# A nanobody against an anti-sigma factor antagonist

The target is an anti-sigma factor antagonist from the bacterial phylum Nitrospinota. The site considered here is largely helical, with a mixture of nonpolar and polar side chains.

Target sequence: MASQGIEIAKANNNGIVSLSLKGYMDMNSSPDVREVLTQHFGGGTKAIIVDLSEVPYIDSSGIATLVEGLQWSHSSEKKFRLVGLTPTVKDIFEIARLLQVFEVFGTLEEATQGV

The binder is a nanobody (VHH), with this starting sequence: EVQLVESGGGLVKPGGSLRLSCAASGFIFMISPMAWFRQAPGKEREFVSKIDFDGSTEYADSVKGRFTISRDNAKNSLYLQMNSLRAEDTAVYYCAREETGPHGSRFIWGQGTLVTVSS

Co-folded model of the target and the binder:
């Protein structure tokens, strides 16, 4: 199926993969994000950084996708970092008690330090 | 290092109850799917129950209605309440963490705790 409702921009700089998302993370779009994440959990990748600064909303499907990414990063010994949580998304993470388990940064530059 | 330490096993009469515990460390417990498996002497290890990070549960048909899996994320602990125990429930019970990857999953096992249901 063709992707619906989310734009995914990818960059790879010396094993630091950044994914910039624009749109809602919901049941319609989260499978596309998951597929892209799967492609980047490979041998040369050191860190995956997901930029959520243009994601105004996330539902349980989107949260599960990001939790999967974090789980995969631990099993593969790679970093998994989030950038730019919008106020609504940050509140959703807080309610789900997930904010303390992710590495969260304000900017992409900050998220690439120490990798 | 990942550590899974089971406790609460013992000898119990048919119809009785036991509560198993699993203390977990060395990983982020609250986002990890956790499971119980069991292995009777001379048999293959078999699935008992699973609980995902969102609290959703799954049970083997043989234990549905009798066993209840639960977790306490504040204590990094997994539990199995076993009621209405039968002789065929006799086994070593293993706590397991599901380690998920993009291309599949595997389990990391504890050392096990013996449950004996005497007939």
């Amino acid at each position: 199926m063709a992707s619906q409702g989310i734009e995914i921009a990818k960059a790879n700089n010396n094993g630091i993969v950044s994914l910039s998302l624009k749109g809602y993370m919901d049941m319609n779009s989260s499978p596309d994000v998951r597929e892209v994440l799967t492609q980047h959990f490979g041998g040369g990748t050191k860190a995956i950084i997901v930029d959520l600064s243009e994601v105004p909303y996330i539902d349980s499907s989107g949260i599960a996708t990001l939790v999967e990414g974090l789980q995969w990063s631990h099993s593969s010994e790679k970093k998994f970092r989030l950038v730019g949580l919008t106020p609504t998304v940050k509140d959703i993470f807080e309610i789900a008690r997930l904010l303390q388990v992710f590495e969260v940064f304000g900017t992409l530059e900050e998220a690439t330090q120490g990798v | 290092e990942v550590q899974l330490v089971e406790s609460g096993g013992g000898l119990v009469k048919p119809g009785g109850s036991l509560r198993l515990s699993c203390a977990a460390s060395g990983f982020i417990f609250m986002i990890s799917p956790m499971a119980w498996f069991r292995q009777a002497p001379g048999k293959e290890r078999e699935f008992v129950s699973k609980i995902d990070f969102d609290g959703s549960t799954e049970y083997a048909d043989s234990v549905k209605g009798r066993f209840t899996i639960s977790r306490d994320n504040a204590k990094n602990s997994l539990y199995l309440q076993m009621n209405s125990l039968r002789a065929e429930d006799t086994a070593v019970y293993y706590c397991a963490r599901e380690e998920t990857g993009p291309h599949g999953s595997r389990f990391i096992w504890g050392q096990g705790t013996l449950v004996t249901v005497s007939s």

Each variant makes one edit to the running best and is compared with it. All structures and changes in binding are computed by a model, and none is measured. Residues are numbered sequentially along each chain, without an antibody numbering scheme, and the nanobody's binding loops are called CDR1, CDR2 and CDR3.

## CDR2, CDR1 and the nonpolar helical surface

The first variant changes phenylalanine 53 to tryptophan in CDR2, and computed binding goes up. The starting design cannot be placed reliably on the target, whereas the new Trp53 rests against target Ala64, Val67 and Leu98. The larger indole ring probably covers these nonpolar side chains more fully than a phenyl ring can. The edit is carried forward.

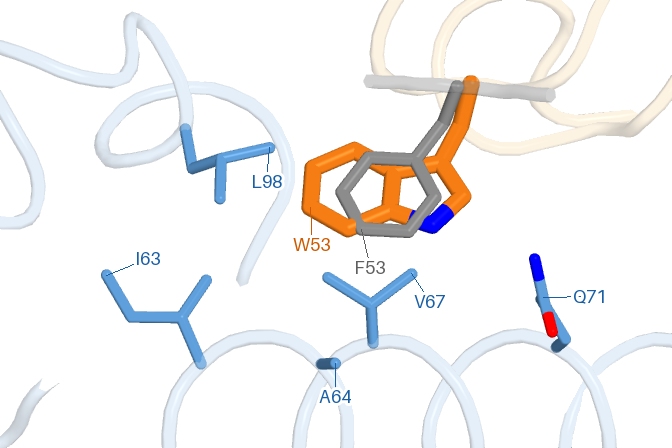
Phenylalanine 53 to tryptophan near target Ala64, Val67 and Leu98, with the old side chain gray, the new one orange and target residues blue. Here and below, any dashes link polar atoms that lie close in one sampled model; the text follows the consensus of the predictions, so the two can differ.

Changing methionine 30 to glutamate in CDR1 leaves computed binding about level. Either side chain lies against target Val101, although with glutamate the binder's Trp53 loses touch with target Leu98. Tolerance of a charge suggests that position 30 is partly exposed to water. The running best keeps methionine.

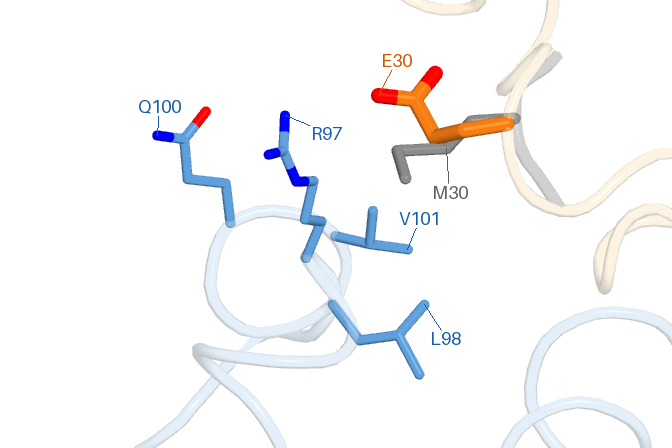
Methionine 30 to glutamate, beside target Arg97, Leu98, Gln100 and Val101.

## CDR3 along target Gln71 and Ser75

With glutamate 99 to leucine in CDR3, computed binding goes up sharply. Both residues touch target Ser75, but the surroundings shift. Binder Pro33 now meets target Gln71, and binder Arg106 gains a hydrogen bond to the Ser75 backbone. Meanwhile Gln71 loses its packing with binder Ile31 and its hydrogen bond with binder Thr100. Leucine may spare the interface the cost of partly burying a charge. This variant becomes the running best.

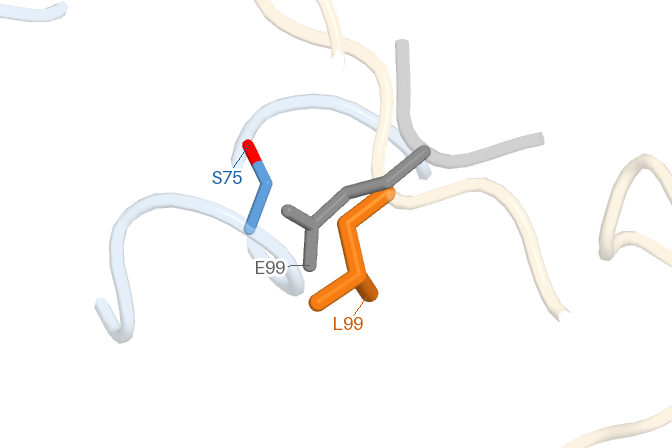
Glutamate 99 to leucine, next to target Ser75.

Next door, threonine 100 to glutamine sends computed binding far down. The backbone hydrogen bond from this position to target Ser75 survives, but binder Pro33 comes away from target Gln71. A longer, more flexible side chain may disturb the way the neighbouring loops sit on the helix.

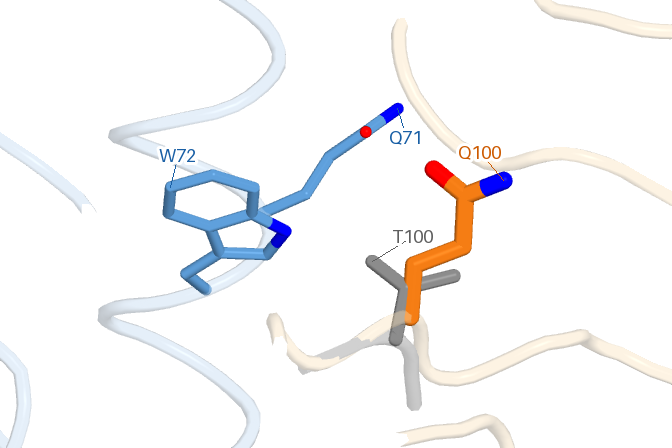
Threonine 100 to glutamine, with target Gln71 and Trp72.

When the edit is threonine 100 to proline, computed binding hardly moves. Proline preserves the backbone hydrogen bond to target Ser75 and adds contact with target Gln71, while binder Ile28 parts from target Val101. The position appears to accept a compact residue with or without a hydroxyl group. Threonine stays.

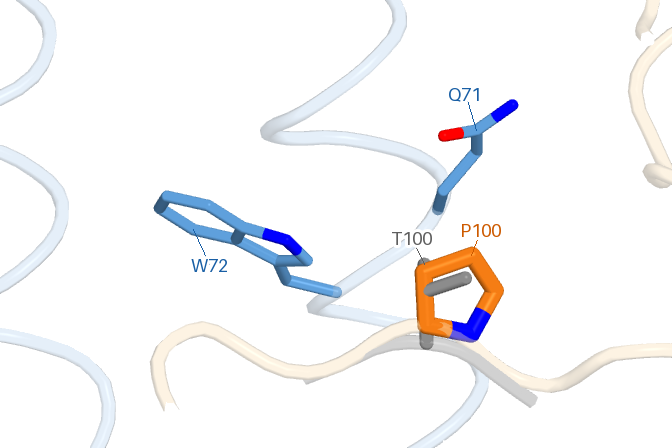
Threonine 100 to proline, with target Gln71 and Trp72.

## Around target Val67 and Gln71

Computed binding goes down steeply on changing tryptophan 53 to methionine. In the running best the ring lies on target Ala64 and Val67; with methionine, the model finds no dependable arrangement of the complex. Methionine is nonpolar too, so the likely deficit is the broad, rigid surface of the ring.

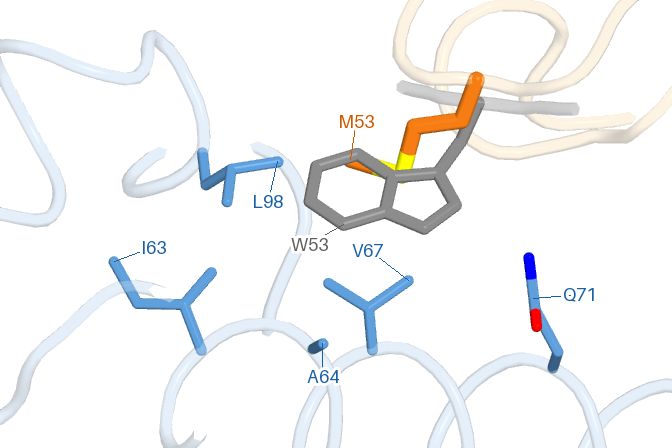
Tryptophan 53 to methionine, among target Ile63, Ala64, Val67 and Leu98.

In CDR1, proline 33 to alanine brings computed binding down. Proline sits against target Gln71, which alanine only grazes. The smaller residue offers less surface and may also leave the loop less firmly shaped.

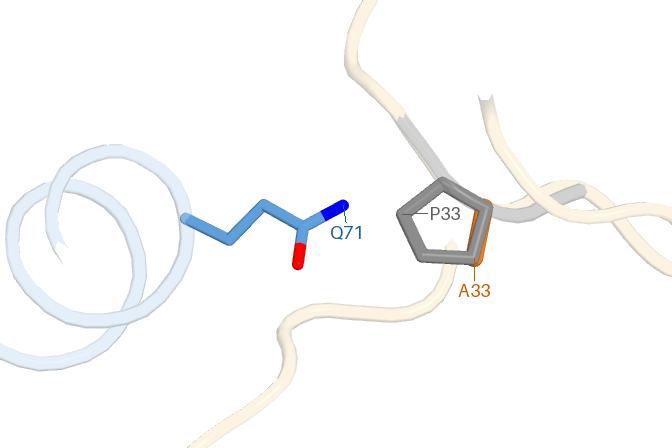
Proline 33 to alanine, facing target Gln71.

The next variant changes tryptophan 53 to isoleucine, and computed binding goes a long way down. The contacts with target Ala64 and Val67 give way to a complex whose geometry is uncertain. A short, branched side chain presumably cannot span the surface that the indole covers.

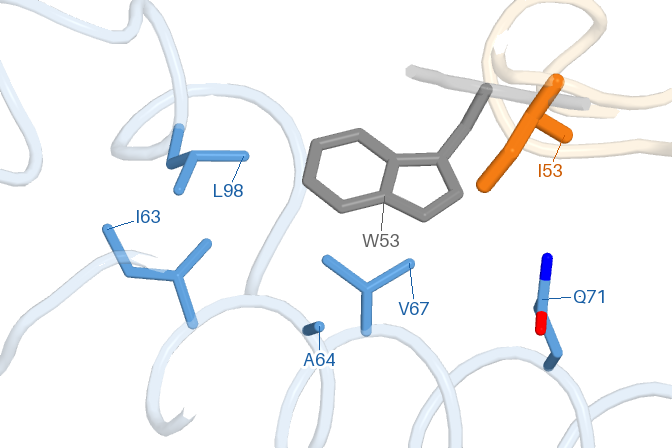
Tryptophan 53 to isoleucine, among target Ile63, Ala64, Val67 and Leu98.

## CDR3 around target Trp72 and Ser75

Changing proline 102 to aspartate drives computed binding down heavily. Proline lies against target Trp72, a common pairing in which its ring meets an aromatic surface. The aspartate variant has no reliable placement. A carboxylate is probably a poor partner for that surface, and the loop also loses proline's backbone restraint.

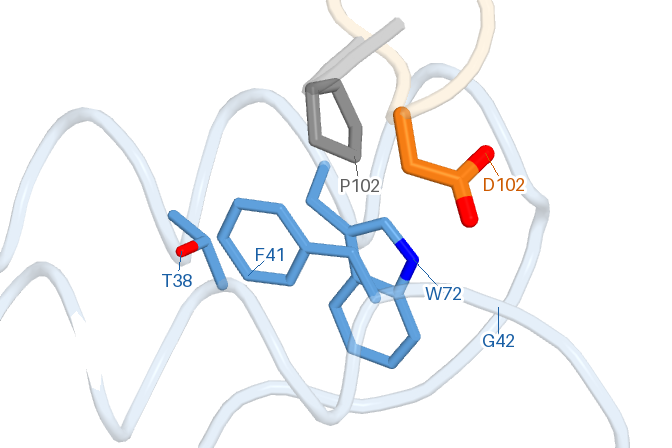
Proline 102 to aspartate, near target Thr38, Phe41 and Trp72.

With glycine 101 to threonine, computed binding goes up. Both residues only brush target Trp72 and Ser75, so the contacts do not explain the gain. One possibility is that replacing a flexible glycine steadies CDR3. Thr101 joins Trp53 and Leu99 in the running best.

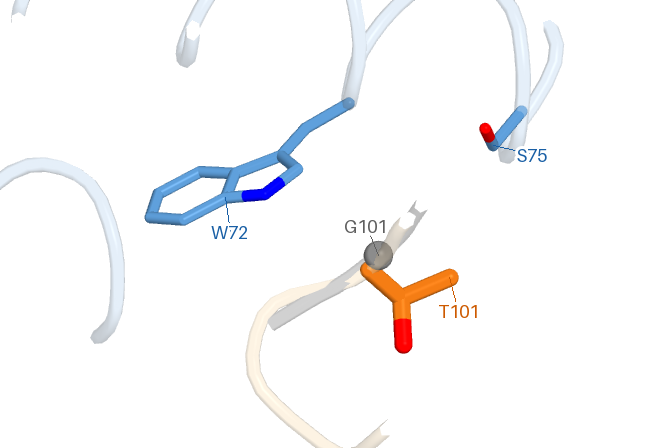
Glycine 101 to threonine, beside target Trp72 and Ser75.

Proline 102 to isoleucine takes computed binding far down. Isoleucine touches the same target residues that proline now does: Thr38, Phe41 and Trp72. The losses appear in CDR1, where Ile31 leaves target His74 and Val101, and Pro33 leaves target Gln71. A bulkier residue may fit locally while shifting the rest of the nanobody.

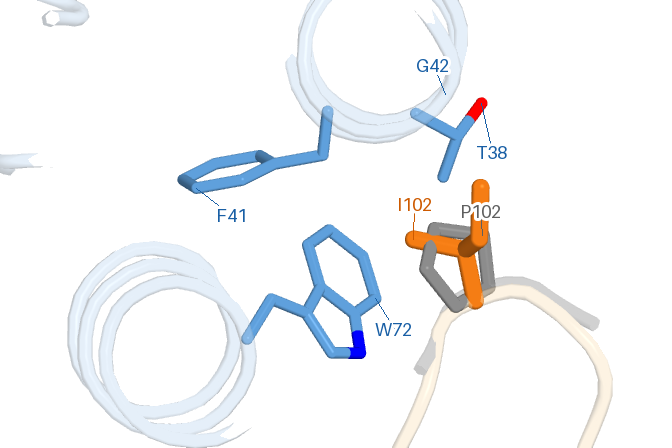
Proline 102 to isoleucine, near target Thr38, Phe41 and Trp72.

For threonine 100 to leucine, computed binding goes down by a wide margin. Leucine retains the backbone hydrogen bond to target Ser75 and reaches target Gln71, and binder Met30 picks up target Arg97. However, binder Ile31 separates from target His74 and Val101, as does binder Pro33 from Gln71. Taken with glutamine and proline, this suggests that position 100 has room only for compact side chains.

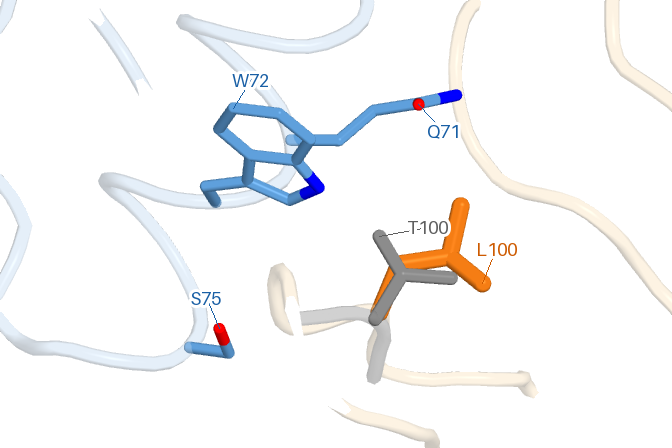
Threonine 100 to leucine, with target Gln71, Trp72 and Ser75.

Further along CDR3, arginine 106 to isoleucine sends computed binding sharply down. Arginine donates a hydrogen bond to the backbone of target Ser75, whereas isoleucine makes no lasting contact. Target Gln71 loses binder Pro33 and trades its hydrogen bond with binder Asp52 for one with Thr100. Binder Trp53 loses target Ile63, while binder Met30 gains target Arg97. Arginine's long reach and polar tip seem to help hold the whole interface in register.

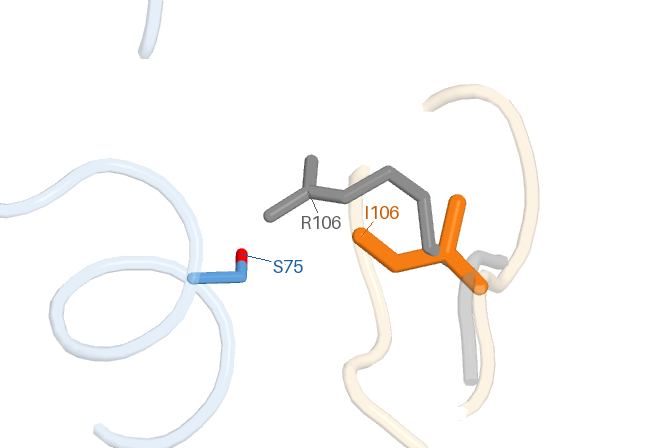
Arginine 106 to isoleucine, with target Ser75.

## The patch around target Ala64 and Val67

Tryptophan 53 to isoleucine is now tried with Thr101 present, and computed binding again goes far down. In this running best the indole spans target Ile63, Ala64, Val67 and Leu98, while the isoleucine variant cannot be positioned with confidence. The change in CDR3 evidently does not make the ring dispensable.

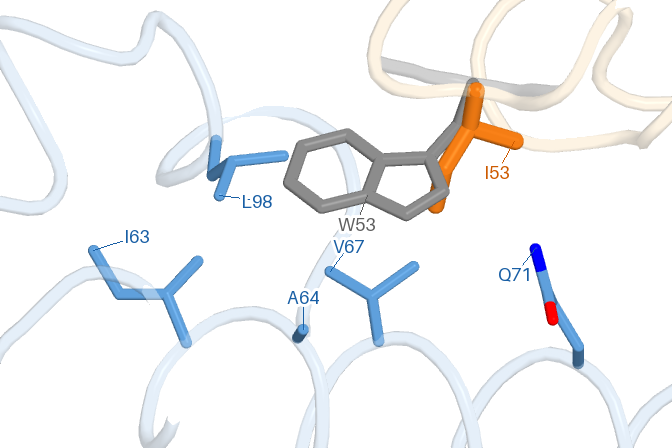
Tryptophan 53 to isoleucine, with the variant laid onto the earlier design's pose near target Ile63, Ala64, Val67 and Leu98.

On changing tryptophan 53 to leucine, computed binding goes down greatly. In place of the ring's broad coverage, leucine only skims target Val67 and Gln71. Binder Ile31 loses target His74, and binder Pro33 and Asp52 both disengage from Gln71. Every alternative tried here is smaller than tryptophan, which suggests that the patch needs breadth as well as nonpolar character.

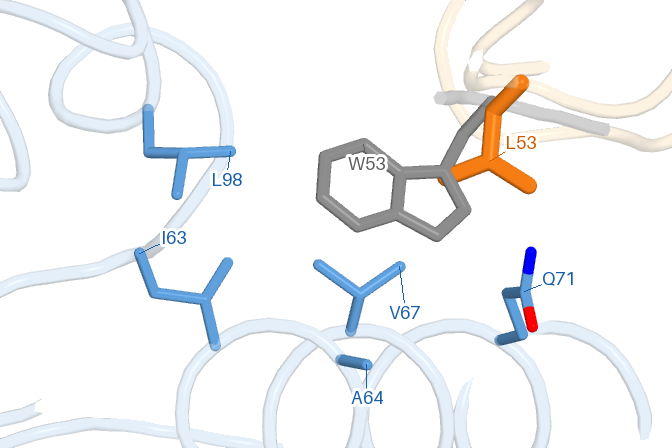
Tryptophan 53 to leucine, among target Ile63, Ala64, Val67, Gln71 and Leu98.

## The helix from target Gln71 to Ser75

Leucine 99 to tyrosine pushes computed binding steeply down. Tyrosine still lies against target Ser75 and even adds a hydrogen bond to its backbone. Yet binder Ile31 loses target His74 and Val101, and binder Pro33 loses target Gln71. The ring may be too large to let CDR1 settle, a cost that the new hydrogen bond does not repay.

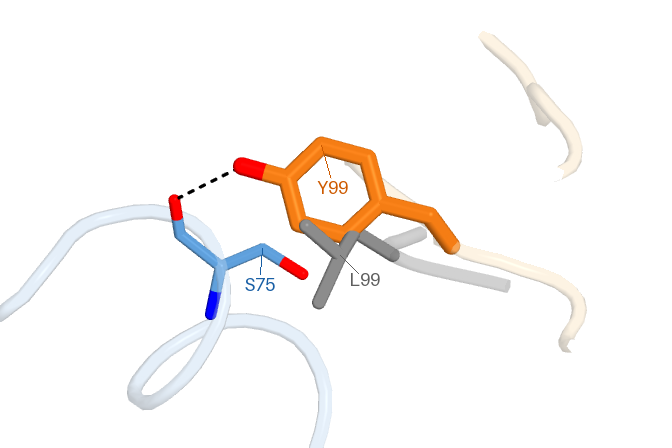
Leucine 99 to tyrosine, next to target Ser75.

In CDR2, the edit is aspartate 52 to threonine, and computed binding goes down. Aspartate accepts a hydrogen bond from target Gln71, while threonine has no persistent partner on the target. No other contact changes, so the missing bond is the likeliest cause.

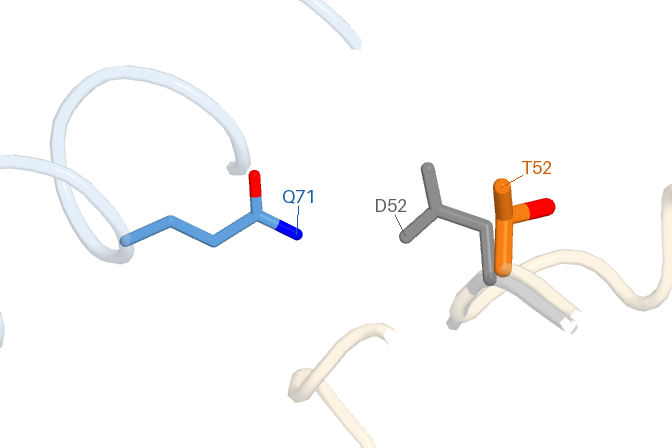
Aspartate 52 to threonine, facing target Gln71.

With proline 102 to methionine, computed binding goes far down. Methionine keeps proline's contacts with target Thr38, Phe41 and Trp72. Elsewhere, binder Ile31 slips from target His74, and target Gln71 loses both binder Pro33 and the hydrogen bond with binder Asp52. Charged, branched and flexible replacements all fare poorly, which points to proline's compact ring and its control of loop shape.

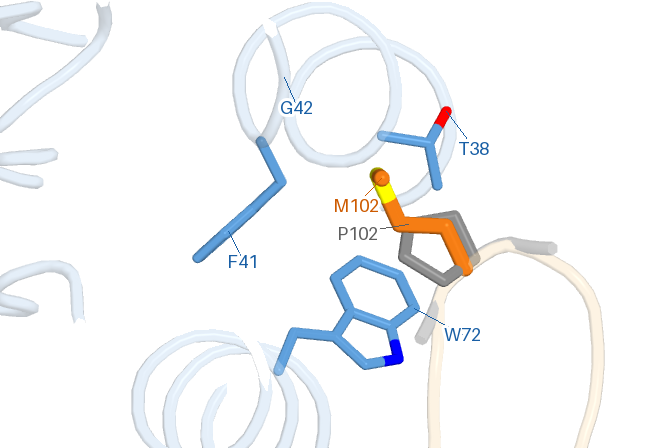
Proline 102 to methionine, near target Thr38, Phe41 and Trp72.

## The interface as a whole

The best design overall combines phenylalanine 53 to tryptophan, glutamate 99 to leucine and glycine 101 to threonine. Its computed binding is far above that of the start, and its interface is predicted with confidence.

Final sequence: EVQLVESGGGLVKPGGSLRLSCAASGFIFMISPMAWFRQAPGKEREFVSKIDWDGSTEYADSVKGRFTISRDNAKNSLYLQMNSLRAEDTAVYYCARELTTPHGSRFIWGQGTLVTVSS

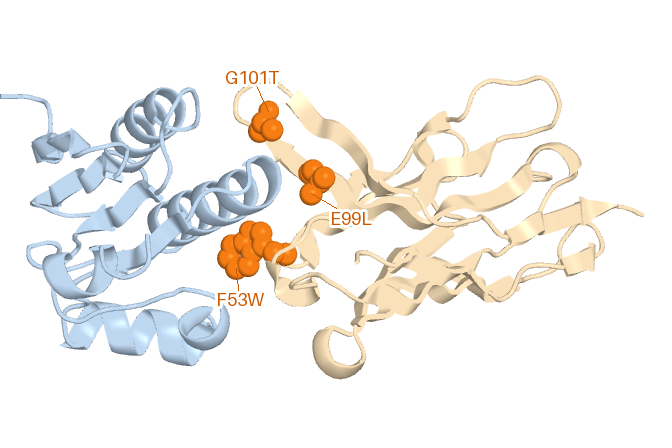
The whole final complex, with the target pale blue, the binder pale orange and the side chains that differ from the start as orange spheres.

The predictions favor a binder with a broad aromatic ring on one part of the site and a precisely shaped CDR3 on another. Position 53 wants tryptophan over target Ile63, Ala64, Val67 and Leu98, and position 102 wants proline against target Thr38, Phe41 and Trp72. Near target Ser75, the preferred residues are a medium-sized nonpolar leucine at 99, a compact threonine or proline at 100, threonine over glycine at 101, and arginine at 106 to reach the target backbone.

Target Gln71 is best served by packing from binder Pro33 and a hydrogen bond with binder Asp52. It also bonds to the backbone of binder Ile31, which lies against target Leu70, His74 and Val101, with binder Ile28 alongside. Neither isoleucine is varied, so their preferences remain untested, while position 30 accepts methionine or glutamate.

The predictions argue against smaller side chains at 33 and 53, negative charge at 99, replacing proline at 102, and removing the hydrogen-bonding groups of Asp52 or Arg106. They also disfavor extra bulk at 99, 100 and 102, where a side chain can keep or add local contacts while CDR1 loses its own.